A nanobody against a DUF3572 family protein

The target is a DUF3572 family protein from Pseudomonadota, or possibly one domain of it: MGNVISSSRELAASFDAKLNDEILAAHERDDRNALVELYRQAADREESRADLDGMCFFLTYAWIFALEMDHDLQEELCARLRAHGRVDE

The binder is a nanobody (VHH) that starts as: EVQLLESGGGEVQPGGSLRLSCAASGFTFSLYFLSWYRQAPGKQREWVSYITSIGNTDYAESVKGRFTISRDNAKNTLYLQMSSLRAEDTAVYYCAKLGRGSRPVIDDDSYDVWGQGTLVTVKP

Folding the sequences together gives this model.
């Protein structure tokens, strides 16, 4: 067990690196179903920071992959983008 | 039509507690960021707190540690639990729904629907 509990900033940076590594790995293996969920998680990370532009950037990638894969998250992702004015009715 | 209706305001002693509610209708509540704002007599409206669609929160420095924002998506209701109230907390409190666009979350121009407000008076 580490003898120093990382600060909230250090824990967030570690989570960011892990998520980024998972995204890269999913791209490497062309696992587009995994990418839908991973980009949704990246969007949720940006939402937790109130970064609306960052959130919508990652939601758009998640949505594009979801459309391509006919993924169950299509409607949820579209609804979030629409709520923030990034998709027309 | 989109509507927000605040309630729960009233008179309270310094150090006291009060819980405000904001009943929402006419939109998919769970998808939107929501805020509380307040306006003291003769002053500009100021941001108090926001909550994101997934439940993350932030607060103005003047209320941190004393106020808690929360939402109940099943009841379409936003809450503000206020404690350790002070005379400077006296104000009309408003709930607001984040509008469409890329404006900063704490900028009141980012909010497109507002309630009529509920008055909180902290007696000196």
């Amino acid at each position: 067990m580490g003898n120093v509990i990382s600060s909230s900033r250090e824990l967030a940076a570690s989570f960011d690196a892990k998520l980024n590594d998972e995204i890269l790995a999913a791209h490497e293996r062309d696992d587009r179903n995994a990418l839908v969920e991973l980009y949704r998680q990246a969007a949720d990370r940006e939402e937790s920071r109130a970064d609306l532009d960052g959130m919508c950037f990652f939601l758009t990638y998640a949505w594009i992959f979801a459309l391509e894969m006919d993924h169950d998250l299509q409607e949820e992702l579209c609804a979030r983008l629409r709520a923030h004015g990034r998709v027309d009715e | 039509e989109v509507q927000l209706l605040e309630s729960g305001g009233g008179e309270v002693q310094p150090g006291g507690s009060l819980r405000l509610s904001c009943a929402a209708s006419g939109f998919t509540f769970s998808l939107y960021f929501l805020s509380w704002y307040r306006q003291a007599p003769g002053k500009q409206r100021e941001w108090v707190s926001y909550i994101t669609s997934i439940g993350n929160t932030d607060y103005a420095e003047s209320v941190k540690g004393r106020f808690t924002i929360s939402r109940d998506n099943a009841k379409n209701t936003l809450y503000l639990q206020m404690s350790s109230l002070r005379a400077e907390d006296t104000a009309v409190y408003y709930c607001a729904k984040l509008g469409r666009g890329s404006r900063p979350v704490i900028d009141d121009d980012s909010y497109d629907v507002w309630g009529q407000g509920t008055l909180v008076t902290v007696k000196p």

The site has two parts: a largely helical stretch of the target from D44 to M55, and a helical segment from A79 to H84 with the loop that follows. The nanobody's CDR2 lies against the first, while CDR1 and CDR3 reach both. Numbering is sequential along each chain and follows no antibody scheme. All structures and rankings here come from computation, and none from measurement.

The first step is S102N in CDR3, where the serine only grazes target D53 and R86. The variant ranks about level with the start, which remains the running best. The asparagine hydrogen-bonds to both residues and packs against D53, but such polar contacts may only repay the cost of displacing water.

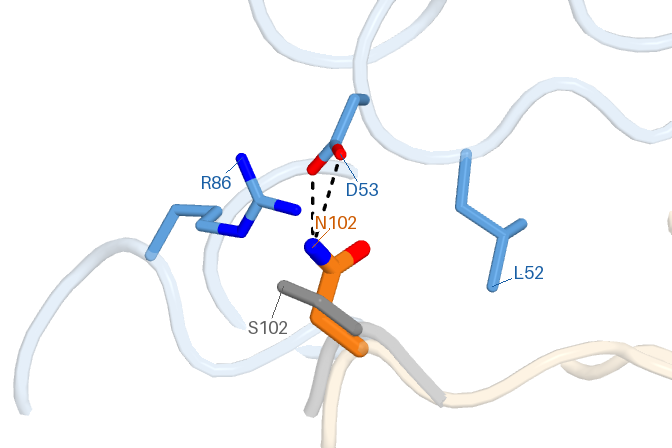
S102N, with the old side chain in gray, the new one in orange, and target L52, D53 and R86 in blue. In every panel, a dashed line is a polar contact in that particular model; the text goes by what most predictions agree on, which may be fewer bonds.

N56V replaces a CDR2 asparagine that rests against target S48. The modelled interface deteriorates, and the nanobody is no longer placed with confidence. A polar amide probably suits the neighbouring serine better than a branched hydrocarbon does.

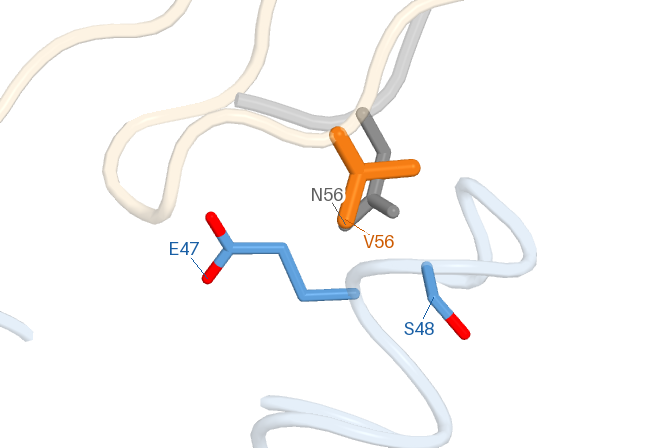
N56V beside target E47 and S48.

S53H changes a CDR2 serine that hydrogen-bonds to target E47 through both its backbone and its hydroxyl. It scores far below the running best. No reliable pose emerges, but an imidazole is likely too large to sit where the hydroxyl meets the carboxylate.

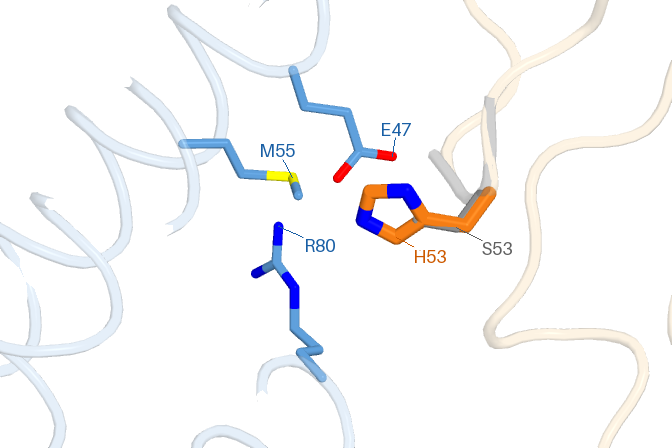
S53H laid onto the earlier design's pose, with target E47, M55 and R80.

S53L puts an aliphatic side chain at the same position facing target E47. This ranks much lower too, with the binding mode uncertain. Leucine has no side-chain donor, and it would presumably shield the charged glutamate from water without compensation.

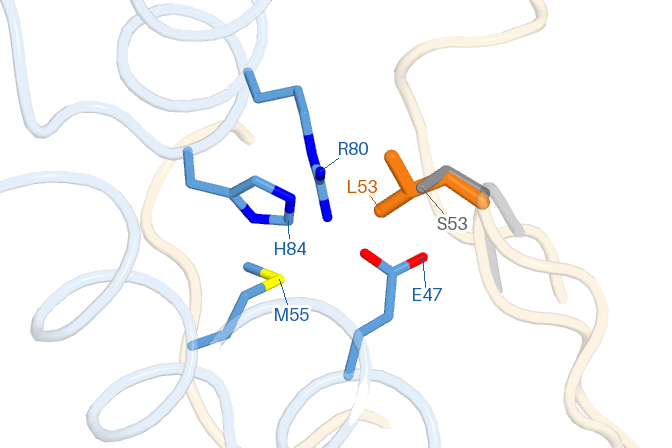
S53L superimposed on the earlier pose, with target E47, M55, R80 and H84.

In CDR3, G101P alters a glycine whose main chain hydrogen-bonds to that of target H84. The variant is greatly inferior by the score and yields no dependable complex. Proline lacks an amide hydrogen and restricts the backbone, either of which could spoil this close approach.

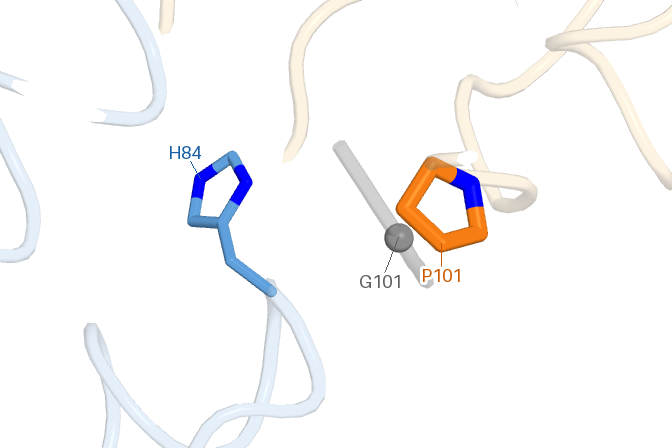
G101P placed on the earlier pose, next to target H84.

Next door, R100V removes an arginine that hydrogen-bonds to the backbone of target R82 and V87 and lies against G85. Predicted binding is weaker. The model offers no trustworthy new contacts, though valine seems to lack both the reach and the donors to engage those carbonyls near the helix end.

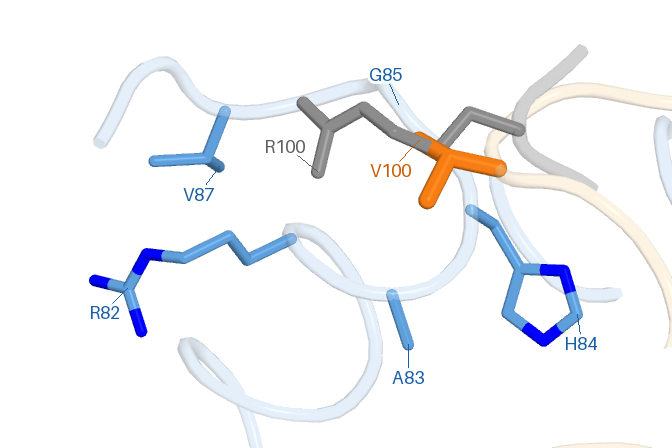
R100V with target R82, A83, H84, G85 and V87.

F33P takes the CDR1 phenylalanine that touches target E47, L52 and H84 and makes it a proline. The modelled interface deteriorates sharply, leaving the docking unresolved. The ring spans both parts of the site, so its loss probably opens a gap, and proline may also distort the binder's backbone.

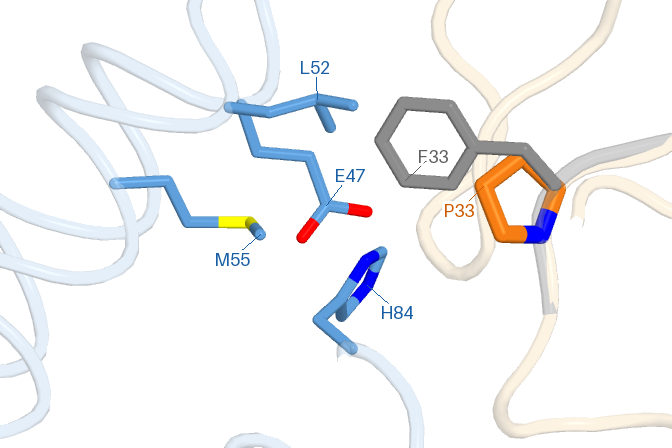
F33P overlaid on the earlier pose, with target E47, L52, M55 and H84.

S53M exchanges the serine bonded to target E47 for a long, flexible side chain. It ranks far lower, again without a convincing pose. Histidine, leucine and methionine differ in shape and polarity yet fare alike, which suggests that the position needs serine's small size, its hydroxyl, or both.

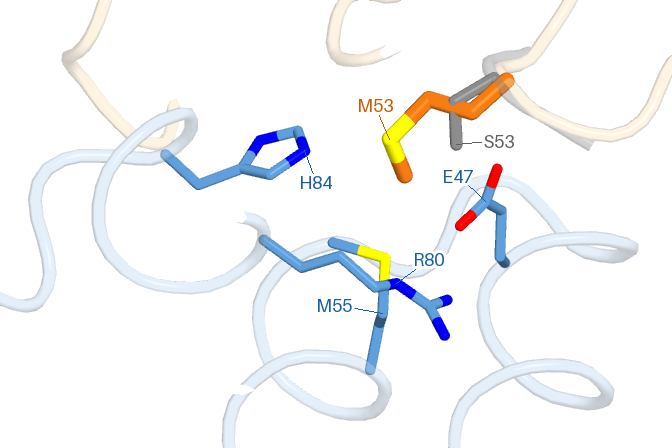
S53M set on the earlier pose, with target E47, M55, R80 and H84.

R103I changes a CDR3 arginine that only brushes target L52. The variant scores below the running best and cannot be docked reliably. So marginal a contact does not explain the result; a lost positive charge near an acidic target, or a shift in loop shape, might.

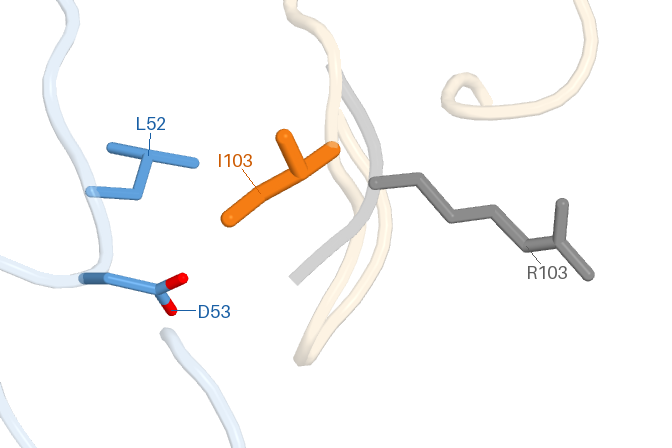
R103I near target L52 and D53.

L98P sits near the base of CDR3, where the leucine packs against target L52. The nanobody is predicted to bind much more weakly, and its orientation becomes doubtful. Beyond removing a hydrophobic contact, proline may disturb the strand that launches the loop.

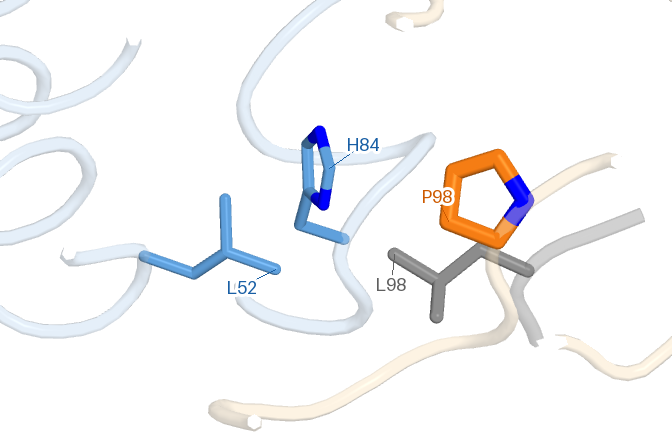
L98P with target L52 and H84.

V105L lengthens another CDR3 side chain that leans on target L52. The ranking is essentially unchanged, so valine stays. The leucine packs against target A50 instead, while binder Y50 loses its own contact with A50. It looks like a reshuffling of nonpolar contacts with no net gain.

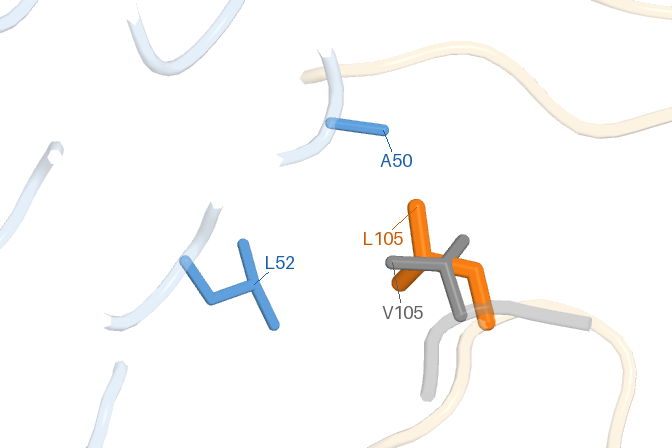
V105L beside target A50 and L52.

I54V shortens the CDR2 isoleucine that packs against target D44 and E47 and hydrogen-bonds to E47 through its backbone. It scores far below the running best, and no pose is well supported. Only one carbon is lost, which suggests that reach matters for covering this part of the helix.

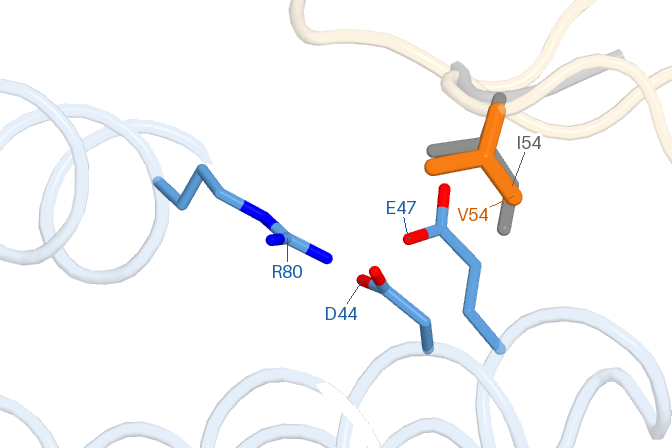
I54V with target D44, E47 and R80.

F33M substitutes a flexible hydrophobe for the ring lying among target E47, L52 and H84. The result is inferior by the score, and its geometry is uncertain. The penalty is milder than with proline, so methionine may fill some of the space, though apparently less well than a flat, rigid ring.

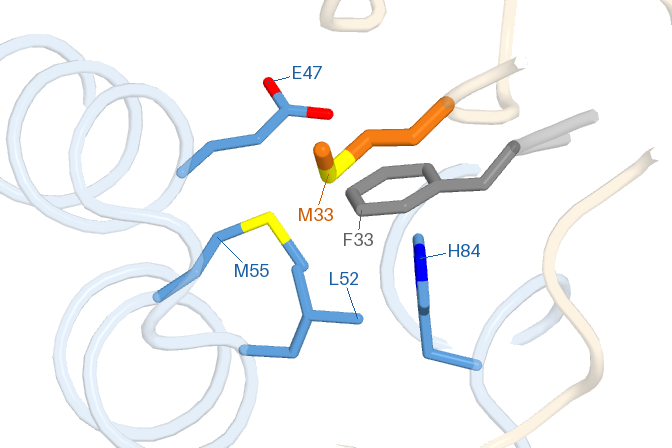
F33M among target E47, L52, M55 and H84.

I54L moves the branch point of the side chain resting on target D44 and E47. The modelled interface improves greatly, and this becomes the running best. Leucine keeps the same packing partners and the backbone bond to E47, while binder V105 gains contact with target A50. That modest change hardly explains the size of the gain; perhaps branching farther from the backbone fits the helix surface better.

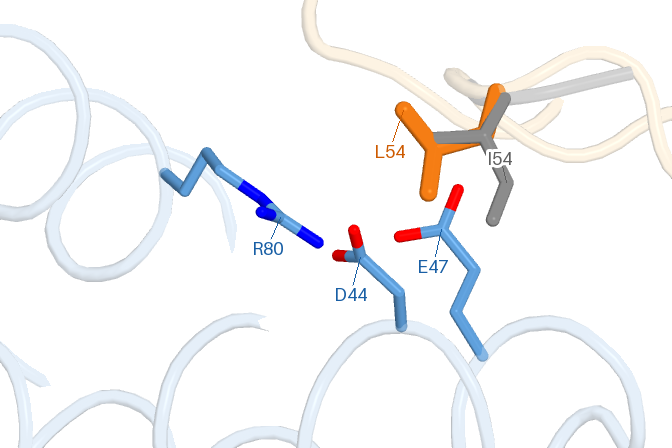
I54L against target D44, E47 and R80.

On that background, L54T puts a small polar residue in place of the leucine covering target D44 and E47. It ranks far lower, with no secure placement. Threonine, like valine and isoleucine, branches at the beta carbon, and all three trail leucine, consistent with a need for nonpolar bulk farther out.

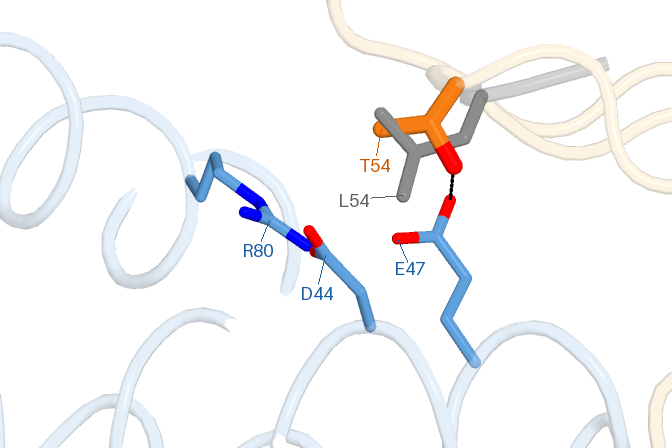
L54T with target D44, E47 and R80.

R100Y replaces the arginine that, in the running best, bonds to the backbone of target R82 and V87 and packs against H84, G85 and E89. Predicted binding is much weaker, and the complex is poorly defined. Tyrosine is large, but like valine it probably cannot reproduce the guanidinium's charge and spread of donors.

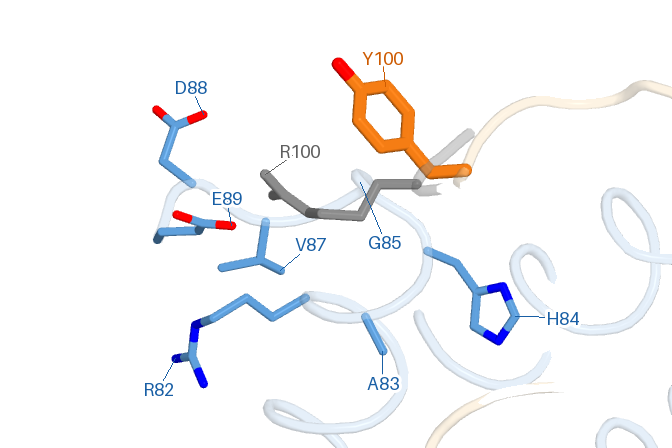
R100Y with target R82, H84, G85, V87 and E89 among the surrounding residues.

S102G strips the side chain from the CDR3 serine that skims target D53 and R86. It scores above the running best and is carried forward with I54L. The glycine makes only a glancing contact with target L52, while binder L98 loses its packing against L52 and binder V105 its packing against target A50. The contacts do not account for the gain, which may come from letting the loop turn with less strain.

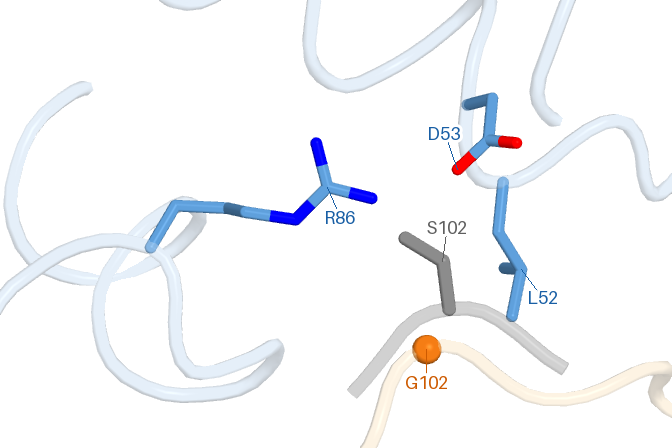
S102G near target L52, D53 and R86.

P104R changes a CDR3 proline that has no consistent contact with the target. The variant is superior by the score, making I54L/S102G/P104R the running best. The arginine itself just grazes target L52, but binder L98 and V105 regain target L52 and A50 respectively, and binder F33 now reaches target M55. The benefit is probably indirect, through a freer backbone or added positive charge near an acidic target.

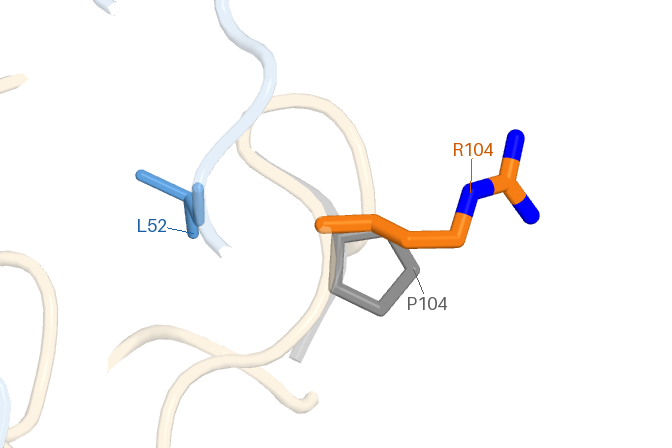
P104R beside target L52.

Y50G removes the CDR2 tyrosine side chain that lies against target A50. The modelled interface deteriorates severely, and the tyrosine is kept. Glycine makes no persistent contact with the target. The ring likely covers this edge of the site and may also support neighbouring binder residues.

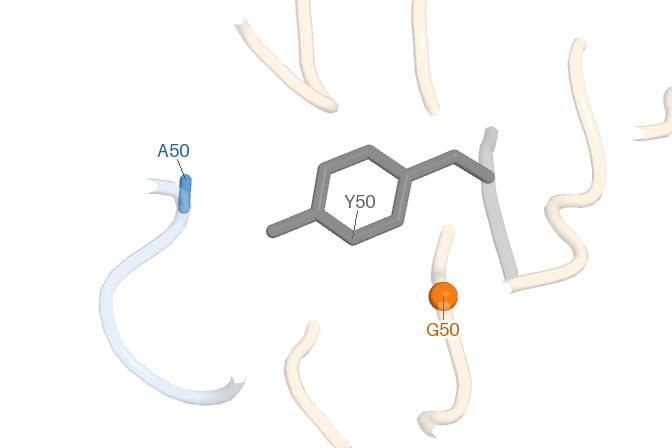
Y50G opposite target A50.

The best design overall is I54L/S102G/P104R, which ranks far above the start and has a confidently predicted interface: EVQLLESGGGEVQPGGSLRLSCAASGFTFSLYFLSWYRQAPGKQREWVSYITSLGNTDYAESVKGRFTISRDNAKNTLYLQMSSLRAEDTAVYYCAKLGRGGRRVIDDDSYDVWGQGTLVTVKP

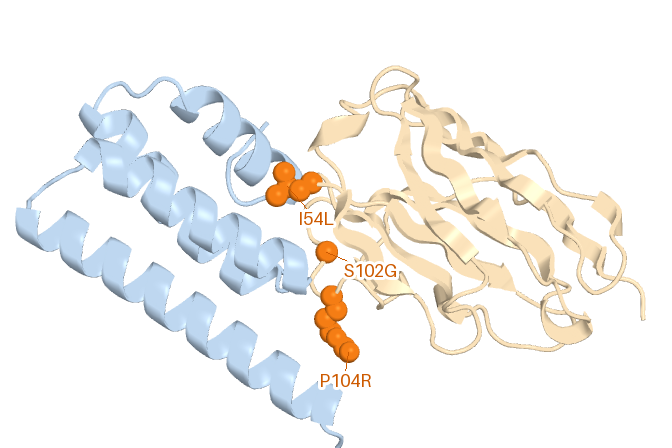
The whole final complex, with the target in pale blue, the binder in pale orange and the side chains that differ from the start as orange spheres.

The predictions favor a binder built around target E47. In the final model, binder T52, S53 and the backbone of L54 all hydrogen-bond to it. Binder position 53 does best as a small, hydroxyl-bearing serine, and position 54 as leucine, ahead of every beta-branched residue tried. On the flanks, the models prefer binder Y50 against target A50 and the polar binder N56 against target S48.

They also favor an aromatic F33 on the binder, bridging target E47, L52, M55 and H84, with the aliphatic binder residues L98 and V105 around target L52. Binder L31 and Y32 cover target A79 and A83, though neither is varied here. At binder position 100, arginine is preferred, bonding to the backbone of target R82, G85 and V87 and forming a salt bridge with E89. Further along CDR3, the favored pattern is glycine at 101 and 102 and arginine at 103 and 104, although these contribute little direct contact in the final model.

By these predictions, the things to avoid in the binder are bulk at 53, short branched side chains at 54, proline at 33, 98 or 101, valine at 56, and loss of the rings at 33 and 50 or the arginines at 100 and 103. Extra hydrogen bonds at the rim do not necessarily raise a design's rank, whereas a small change of shape beside target E47 can move it a long way.